# Mutating a minibinder against a bacterial RidA family protein

A methionine sits on a helix of our target, a bacterial RidA family protein, offering a flexible, greasy side chain among polar neighbours. Facing it is an 83-residue minibinder.

Target sequence: MKKQLIHSVDATNLGLLGSRGLRAECYRLGNFVYMTGQTGITLDGRFDTAGDPAGQARQACENIRTLMEMAGGSMSDVVKLTVYVTDLKHREAAYPVIRTFFEGNVRPCQTGIVAGLAREDLLIEIDAWGFIDDPD

Starting binder: DRYTFRGREFETKEEYLEARYETFLALLESWKEHSRERYEEQLAQGGDPEAIRARFEEYQESVDEHIAVIEAKLARVRAALAQ

Modelled complex:
């Protein structure tokens, strides 16, 4: 099983508590895809969605889609989501947006958790696991 | 077969791969440019120039390695399409 780096980021630029330097954002390990939890921060480090949980959820899902595509798959290959929100009220705004990225597919397994995140203006973080069933 | 990518359909696997690789190169180049602007802003704000340049160089090398891999894949696909 070969480890393939898909994307990395300079974590210093993200302003995340305790995070510094170049860090892997996504790996492919054979058929499996693993990634850092995605937020409203774009893959190149921009953040335009302060105070906007729906916008943050949309950006996180767009990041996941891009990483899955760069790994050779698509959103249909996402098998598990863990959705962290800083407050239950953000779930109501986020989940309809998240669902739009999986329309027409069997939805991934999901866990929802209320938790603090690594930056105060981040309201949503989404972990994703992928499995690319057919390497063709 | 499933030769679709970001809402586009392709007749051949080679055309599909070409479109994917071209998209990825455009993203990687855009990310390089945006990251350069961020490091320039950090310098202008009075951050430690030596530390900022070291992080910039490490990041740019990482992205360039990725670009080189995708460029090699794209070149092989284009050679196949030319036949």
């Amino acid at each position: 099983m070969k480890k393939q780096l898909i994307h990395s980021v300079d974590a210093t630029n993200l302003g995340l508590l305790g995070s510094r330097g170049l860090r892997a954002e996504c790996y492919r390990l054979g058929n499996f895809v693993y990634m850092t939890g995605q937020t409203g921060i774009t893959l190149d480090g921009r953040f335009d969605t302060a105070g906007d949980p729906a916008g943050q959820a949309r950006q996180a899902c767009e990041n996941i889609r891009t990483l899955m595509e760069m790994a050779g798959g698509s959103m249909s290959d996402v098998v598990k989501l863990t959705v962290y929100v800083t407050d239950l009220k953000h779930r109501e705004a986020a989940y309809p947006v998240i669902r739009t990225f999986f329309e027409g597919n069997v939805r991934p397994c999901q866990t929802g958790i209320v938790a603090g995140l690594a930056r105060e203006d981040l309201l949503i973080e989404i972990d994703a696991w992928g499995f690319i069933d057919d390497p063709d | 077969d499933r030769y679709t990518f970001r809402g586009r359909e392709f007749e051949t696997k080679e055309e599909y791969l070409e479109a994917r690789y071209e998209t990825f190169l455009a993203l990687l180049e855009s990310w390089k440019e945006h990251s350069r602007e961020r490091y320039e802003e950090q310098l202008a704000q009075g951050g430690d120039p030596e530390a900022i340049r070291a992080r910039f160089e490490e990041y740019q090398e990482s992205v360039d390695e990725h670009i080189a891999v995708i460029e090699a894949k794209l070149a092989r696909v284009r050679a196949a399409l030319a036949q």

Every structure and every change in binding here is computed, not measured. Each trial mutates the incumbent, the best binder so far, and is compared with it.

## Trial 1: H34Y

Problem: Is H34Y, in the binder's first helix, expected to increase affinity?

Solution: No; essentially no change is expected. His34 hydrogen-bonds to the target's Asp44, whereas tyrosine rests against Asp44, Gly45 and Arg46. Broader packing may just offset the lost bond. The incumbent stays.

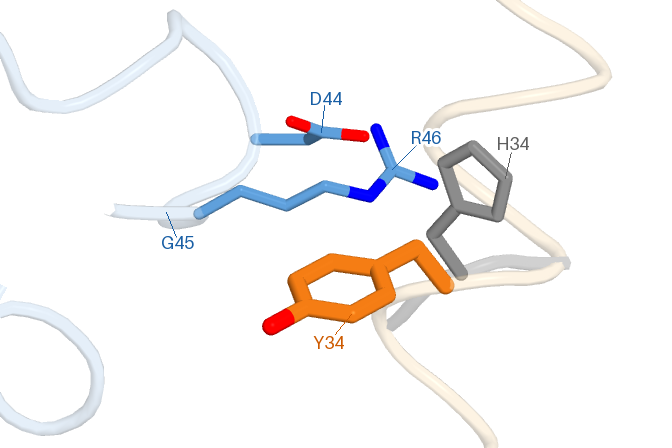
H34Y beside the target's Asp44, Gly45 and Arg46, with the old side chain gray, the new one orange and target residues blue. Throughout, dashed lines are the polar contacts of just the one model drawn; the discussion ignores those that don't recur across predictions.

## Trial 2: K13L and Y39D

Problem: Say we engineer K13L and Y39D into the first helix. Predicted gain, loss, or no real change in binding?

Solution: Loss. Tyr39 hydrogen-bonds to the target's Asp10 and Asn13. Aspartate keeps the Asn13 bond but brings negative charge near Asp10, a plausible penalty. Leu13 also gives up lysine's faint touch on the target's Asp136. Neither mutation is kept.

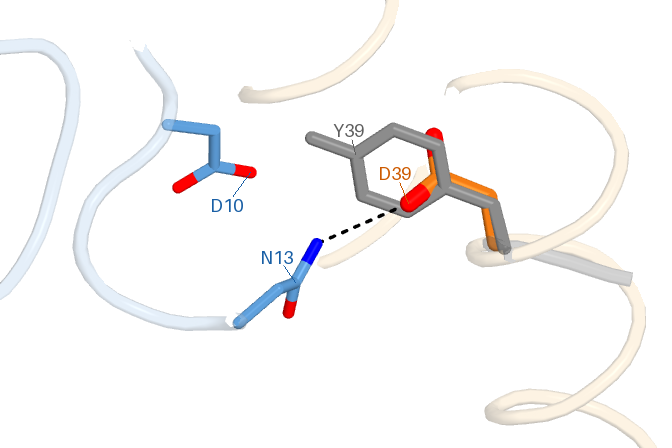
Y39D with the target's Asp10 and Asn13.

## Trial 3: L27A and Y59L

Problem: Do L27A and Y59L, one in each helix, make this a weaker binder in the prediction?

Solution: Yes, much weaker. Leu27 grazes the target's Thr66, and Tyr59 lies against its Val9. Shrinking both may remove needed support, but the variant cannot be placed reliably, so the cause is uncertain. Both are dropped.

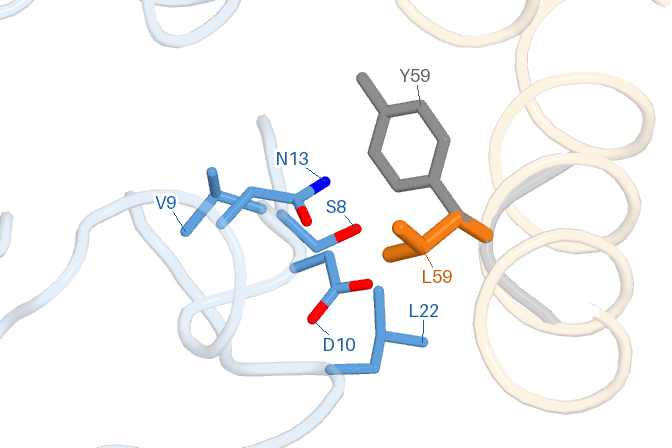
Y59L, overlaid on the earlier pose, with the target's Ser8, Val9, Asp10, Asn13 and Leu22.

## Trial 4: R55S

Problem: Is predicted binding lower or higher after R55S, in the second helix?

Solution: Much higher. Arg55 forms a salt bridge with the target's Asp10 and a hydrogen bond with Asn13. Serine hydrogen-bonds to Asp10 and still touches Thr12. The binder's His34 and Arg38 gain contacts, while its Tyr39 and Gln42 lose hydrogen bonds. Perhaps removing the long arginine lets the helices settle better, outweighing the salt bridge. This becomes the incumbent.

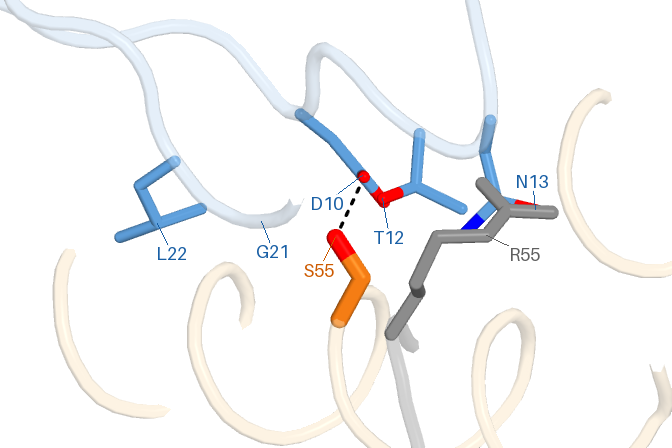
R55S with the target's Asp10, Thr12, Asn13, Gly21 and Leu22.

## Trial 5: F24A, S55E and E65Q

Problem: Are F24A, S55E and E65Q together expected to increase affinity?

Solution: Yes, an increase is expected. The pose shifts. In the first helix, Ala24 keeps phenylalanine's contact with the target's Met70 but releases Glu69. Glu55 leaves the target's Asp10 and Thr12 to bond with the Leu22 backbone, and Gln65, unlike the glutamate it replaces, bonds to the target's Lys2. The smaller side chain at 24 may permit the shift, though no mutation is isolated. All three carry forward.

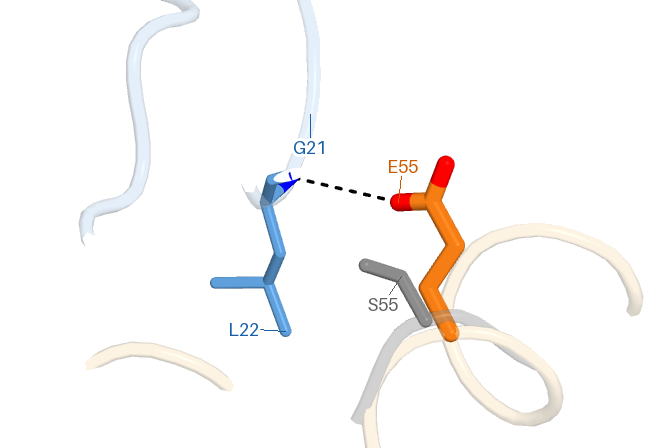
S55E, with the old binder overlaid on the new pose, beside the target's Gly21 and Leu22.

## Trial 6: Y16M and H34Y

Problem: Say we introduce Y16M and H34Y into the first helix. Does the model give a gain, a loss, or no real change?

Solution: Gain. Tyr34 keeps histidine's packing on the target's Asp44 and adds a bond to its backbone. Met16 loses tyrosine's slight contact with the target's Ser74 and Ser76, while the binder's Lys13, Arg20 and His66 find new hydrogen bonds. H34Y was neutral earlier, so the benefit could come from the new pose, Met16, or both. The pair is kept.

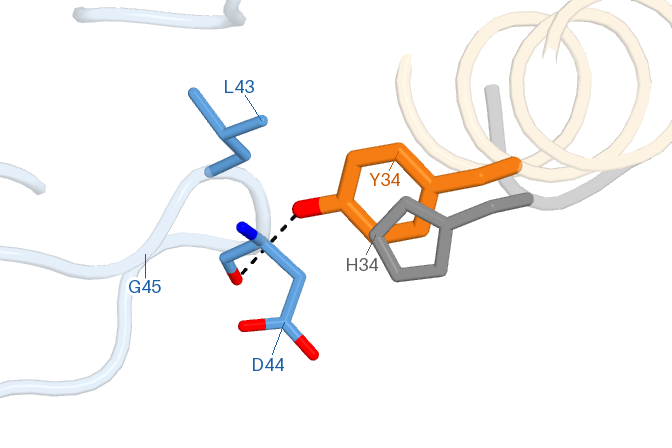
H34Y with the target's Leu43, Asp44 and Gly45.

## Trial 7: L28F and E55S

Problem: Do L28F and E55S weaken predicted binding?

Solution: Yes, greatly. Phe28, in the first helix, retains leucine's contact with the target's Met70 and reaches Ile6, but Ser55 nearly loses hold of the target's Leu22. Serine helped in the earlier pose; it may be too short for this one, or the new ring may fit poorly. The incumbent stands.

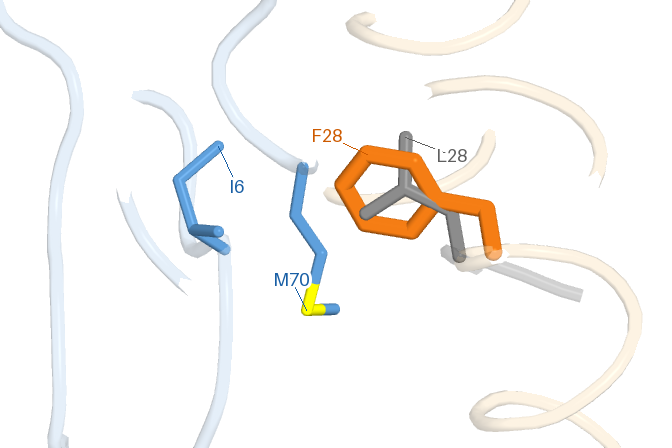
L28F with the target's Ile6 and Met70.

## Trial 8: A24L and L28F

Problem: Is modelled binding lower or higher after A24L and L28F?

Solution: Lower. Both positions still touch the target's Met70, but the pose moves. The binder's Lys13 loses its bond to the target's Asp133 backbone, and its Arg6 approaches the like-charged target Arg65. Added bulk around the methionine may displace the helix. Neither is kept.

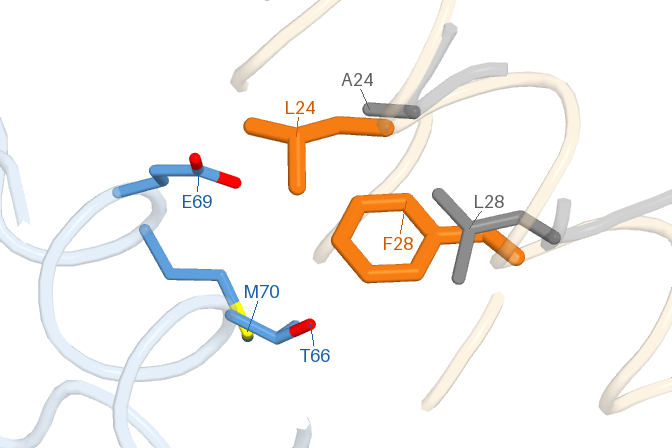
A24L and L28F, with the old binder overlaid on the new pose, near the target's Thr66, Glu69 and Met70.

## Trial 9: A24L and H66N

Problem: Are A24L and H66N expected to increase affinity?

Solution: No; a large decrease is expected. Ala24 touches the target's Met70, while His66, in the second helix, bonds to the target's Gln4 and Met70 backbone and packs against Ile6 and Ala71. The variant has no dependable pose, so contacts cannot assign blame. It is discarded.

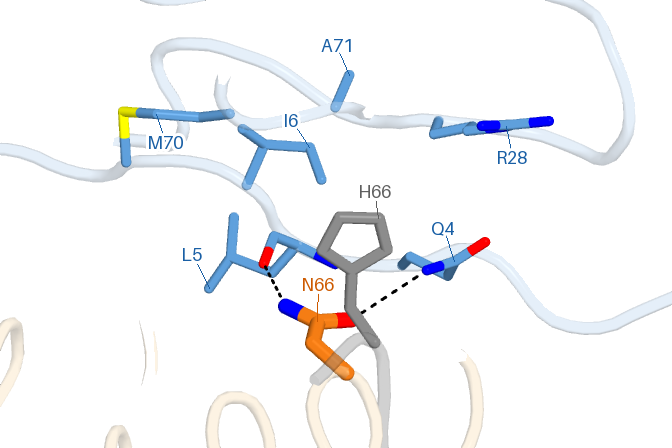
H66N with the target's Gln4, Leu5, Ile6, Arg28, Met70 and Ala71.

## Trial 10: A24L and R76K

Problem: Say we combine A24L with R76K. Predicted gain, loss, or no real change?

Solution: A large loss. Arg76, in the second helix, bonds to the backbone of the target's terminal Asp136. Lysine preserves the charge with less reach, but the placement is too uncertain to show whether that matters. Suspicion falls on the recurring Leu24, and the incumbent remains.

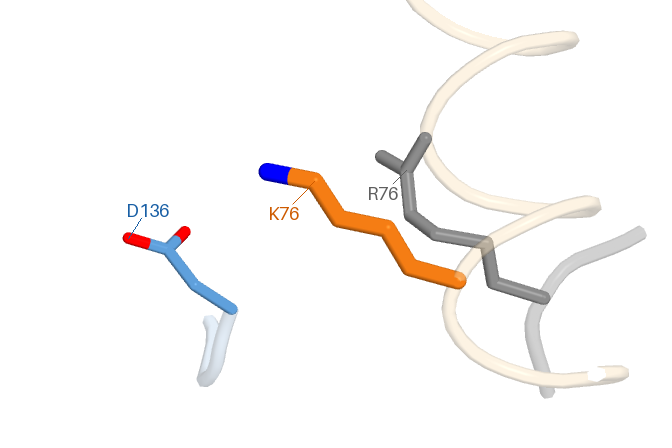
R76K with the target's Asp136.

## Trial 11: A24L

Problem: Does A24L alone make the binder weaker in the model?

Solution: Yes, far weaker, with no reliable pose. Leucine alone could therefore account for the previous two losses. The starting design accommodated phenylalanine here, so the shifted pose probably leaves less room beside the target's Met70. The contacts do not explain why adding Phe28 softened the loss. Ala24 stays.

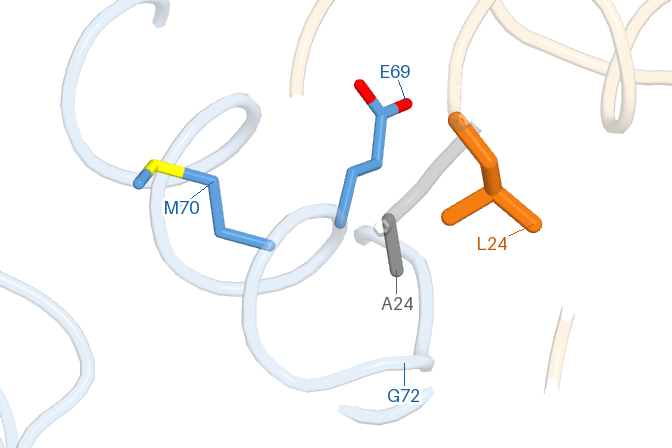
A24L with the target's Glu69, Met70 and Gly72.

## Trial 12: E55M and H66E

Problem: Is computed binding lower or higher after E55M and H66E?

Solution: Much lower, and the binder cannot be positioned with confidence. Methionine could in principle pack on the target's Leu22 as Glu55 does. Glu66, however, would put a charge where histidine meets the target's nonpolar Ile6 and Ala71. That is a possible cause, not an isolated one. Both are dropped.

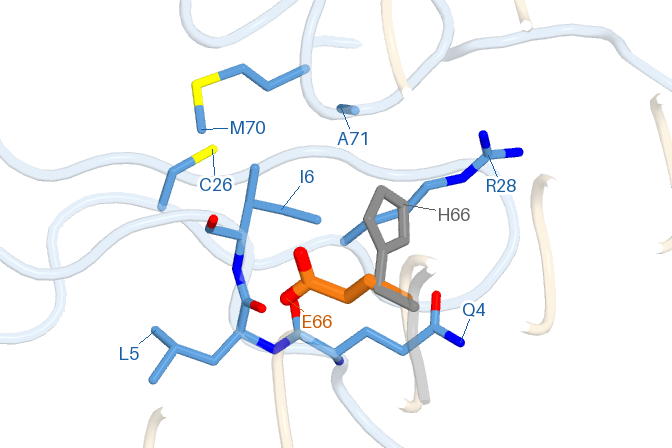
H66E, overlaid on the earlier pose, with the target's Gln4, Leu5, Ile6, Cys26, Arg28, Met70 and Ala71.

## Trial 13: A24L, A51E and E55S

Problem: Are A24L, A51E and E55S expected to raise affinity?

Solution: No; a steep fall is expected, again without a trustworthy pose. Ala51, in the second helix, has no lasting target contact, and Ser55 shortens the side chain facing the target's Leu22. Leu24 alone causes a comparable loss, so we learn little about its companions. None is kept.

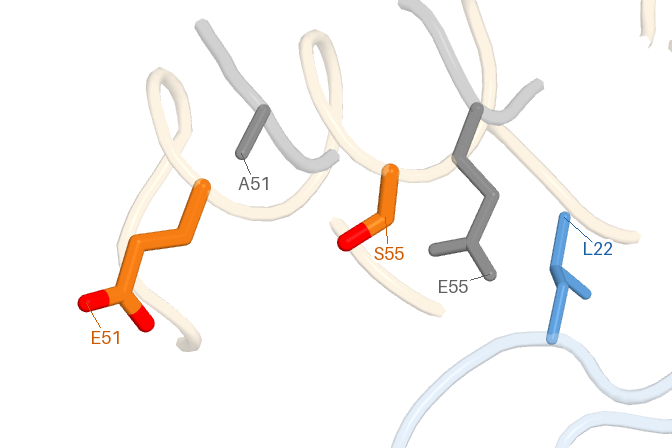
E55S and A51E, overlaid on the earlier pose, with the target's Leu22.

## Trial 14: L27I and H66N

Problem: Say we make L27I and H66N. Gain, loss, or no real change in predicted binding?

Solution: Gain. Ile27 keeps leucine's contact with the target's Met70 and releases Glu69. Asn66 retains the bond to the target's Gln4 and trades histidine's bond to the Met70 backbone for bonds to the Leu5 and Ile6 backbone. An amide both donates and accepts hydrogen bonds, which suits an exposed strand edge. The binder's Tyr59 also gains a bond to the target's His7. The pair shares the credit and joins the incumbent.

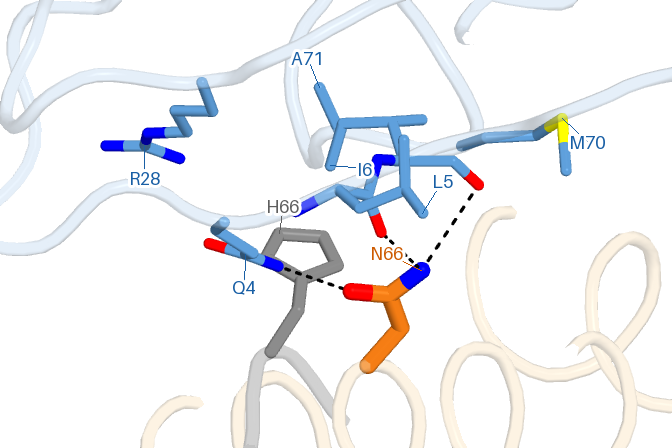
H66N with the target's Gln4, Leu5, Ile6, Arg28, Met70 and Ala71.

## Trial 15: F5Y and W31M

Problem: Do F5Y and W31M weaken predicted binding?

Solution: Yes. Tyr5, on the binder's strand, adds a hydrogen bond to the target's Glu69. But Trp31, in the first helix, spans the target's His7, Leu43, Asp44 and Met70, and methionine reaches only Met70. Losing the broad ring probably outweighs the new bond. The incumbent is retained.

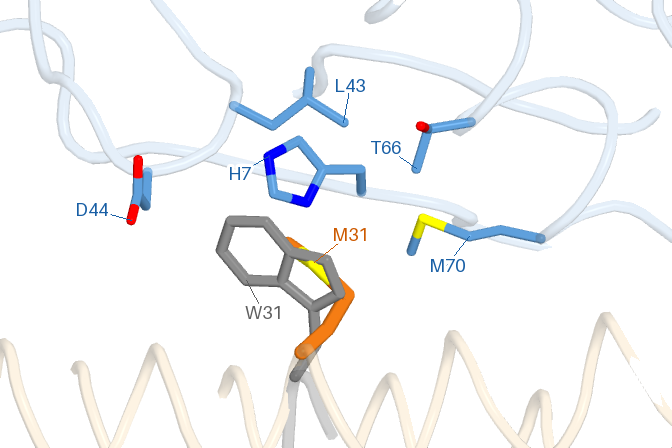
W31M with the target's His7, Leu43, Asp44, Thr66 and Met70.

## Trial 16: A24T, I27M and Y59T

Problem: Is predicted binding lower or higher after A24T, I27M and Y59T?

Solution: Lower. Thr24 turns alanine's light touch into packing on the target's Met70 and Gly72 and a bond to the Glu69 backbone. Met27 leaves Met70 for the target's Thr66 and Glu69, Thr59 loses tyrosine's hold on the target's His7, and the binder's Asn66 lets go of Ile6. The weakened grip on the strand may dominate. All three are dropped.

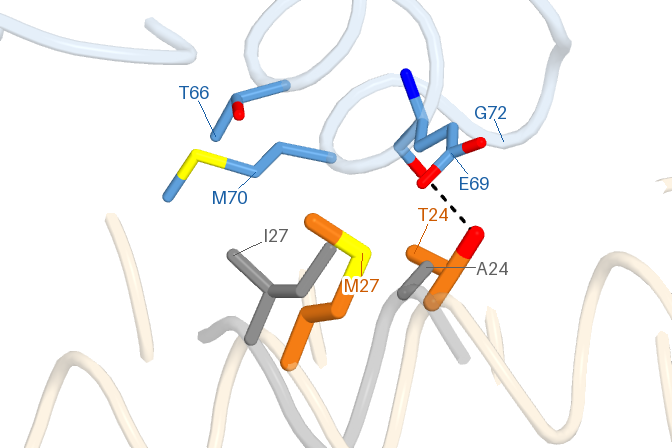
A24T and I27M with the target's Thr66, Glu69, Met70 and Gly72.

## What this target wants

The best design comes from trial 14 and is predicted to bind far better than the start, in a confidently modelled pose. It carries Y16M, F24A, L27I, H34Y, R55E, E65Q and H66N.

Final binder: DRYTFRGREFETKEEMLEARYETALAILESWKEYSRERYEEQLAQGGDPEAIRAEFEEYQESVDQNIAVIEAKLARVRAALAQ

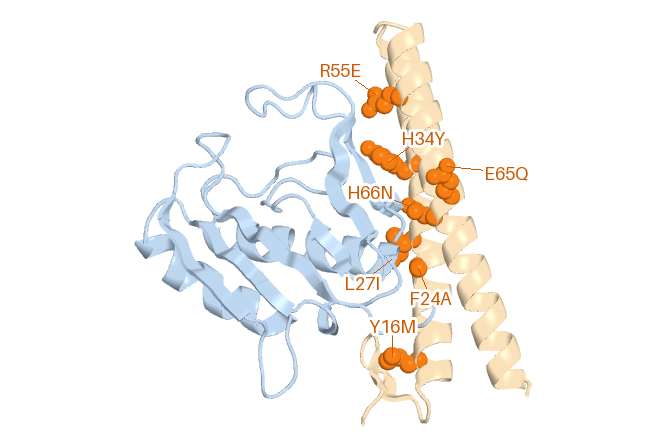
The final complex, with the target pale blue, the binder pale orange and side chains that differ from the start as orange spheres.

The predictions favor surrounding the target's Met70 with the binder's aliphatic Ile27 and Leu28 and its broad Trp31, with a small alanine at 24. Along the target's strands, they favor an amide at binder position 66 for backbone bonding, tyrosine at 59 against His7, and glutamate at 55 reaching Leu22. At the edges, the binder's Tyr34 covers the target's Asp44, while its Arg6, Lys13, Arg20 and Lys73 pair with the target's acidic Glu69, Asp133, Asp77 and Asp134, respectively.

In this pose, the clearest thing to avoid is leucine at binder position 24. Evidence from combined mutations also argues against phenylalanine at 28, smaller side chains at 31 or 59, serine at 55, and acids at 39 or 66.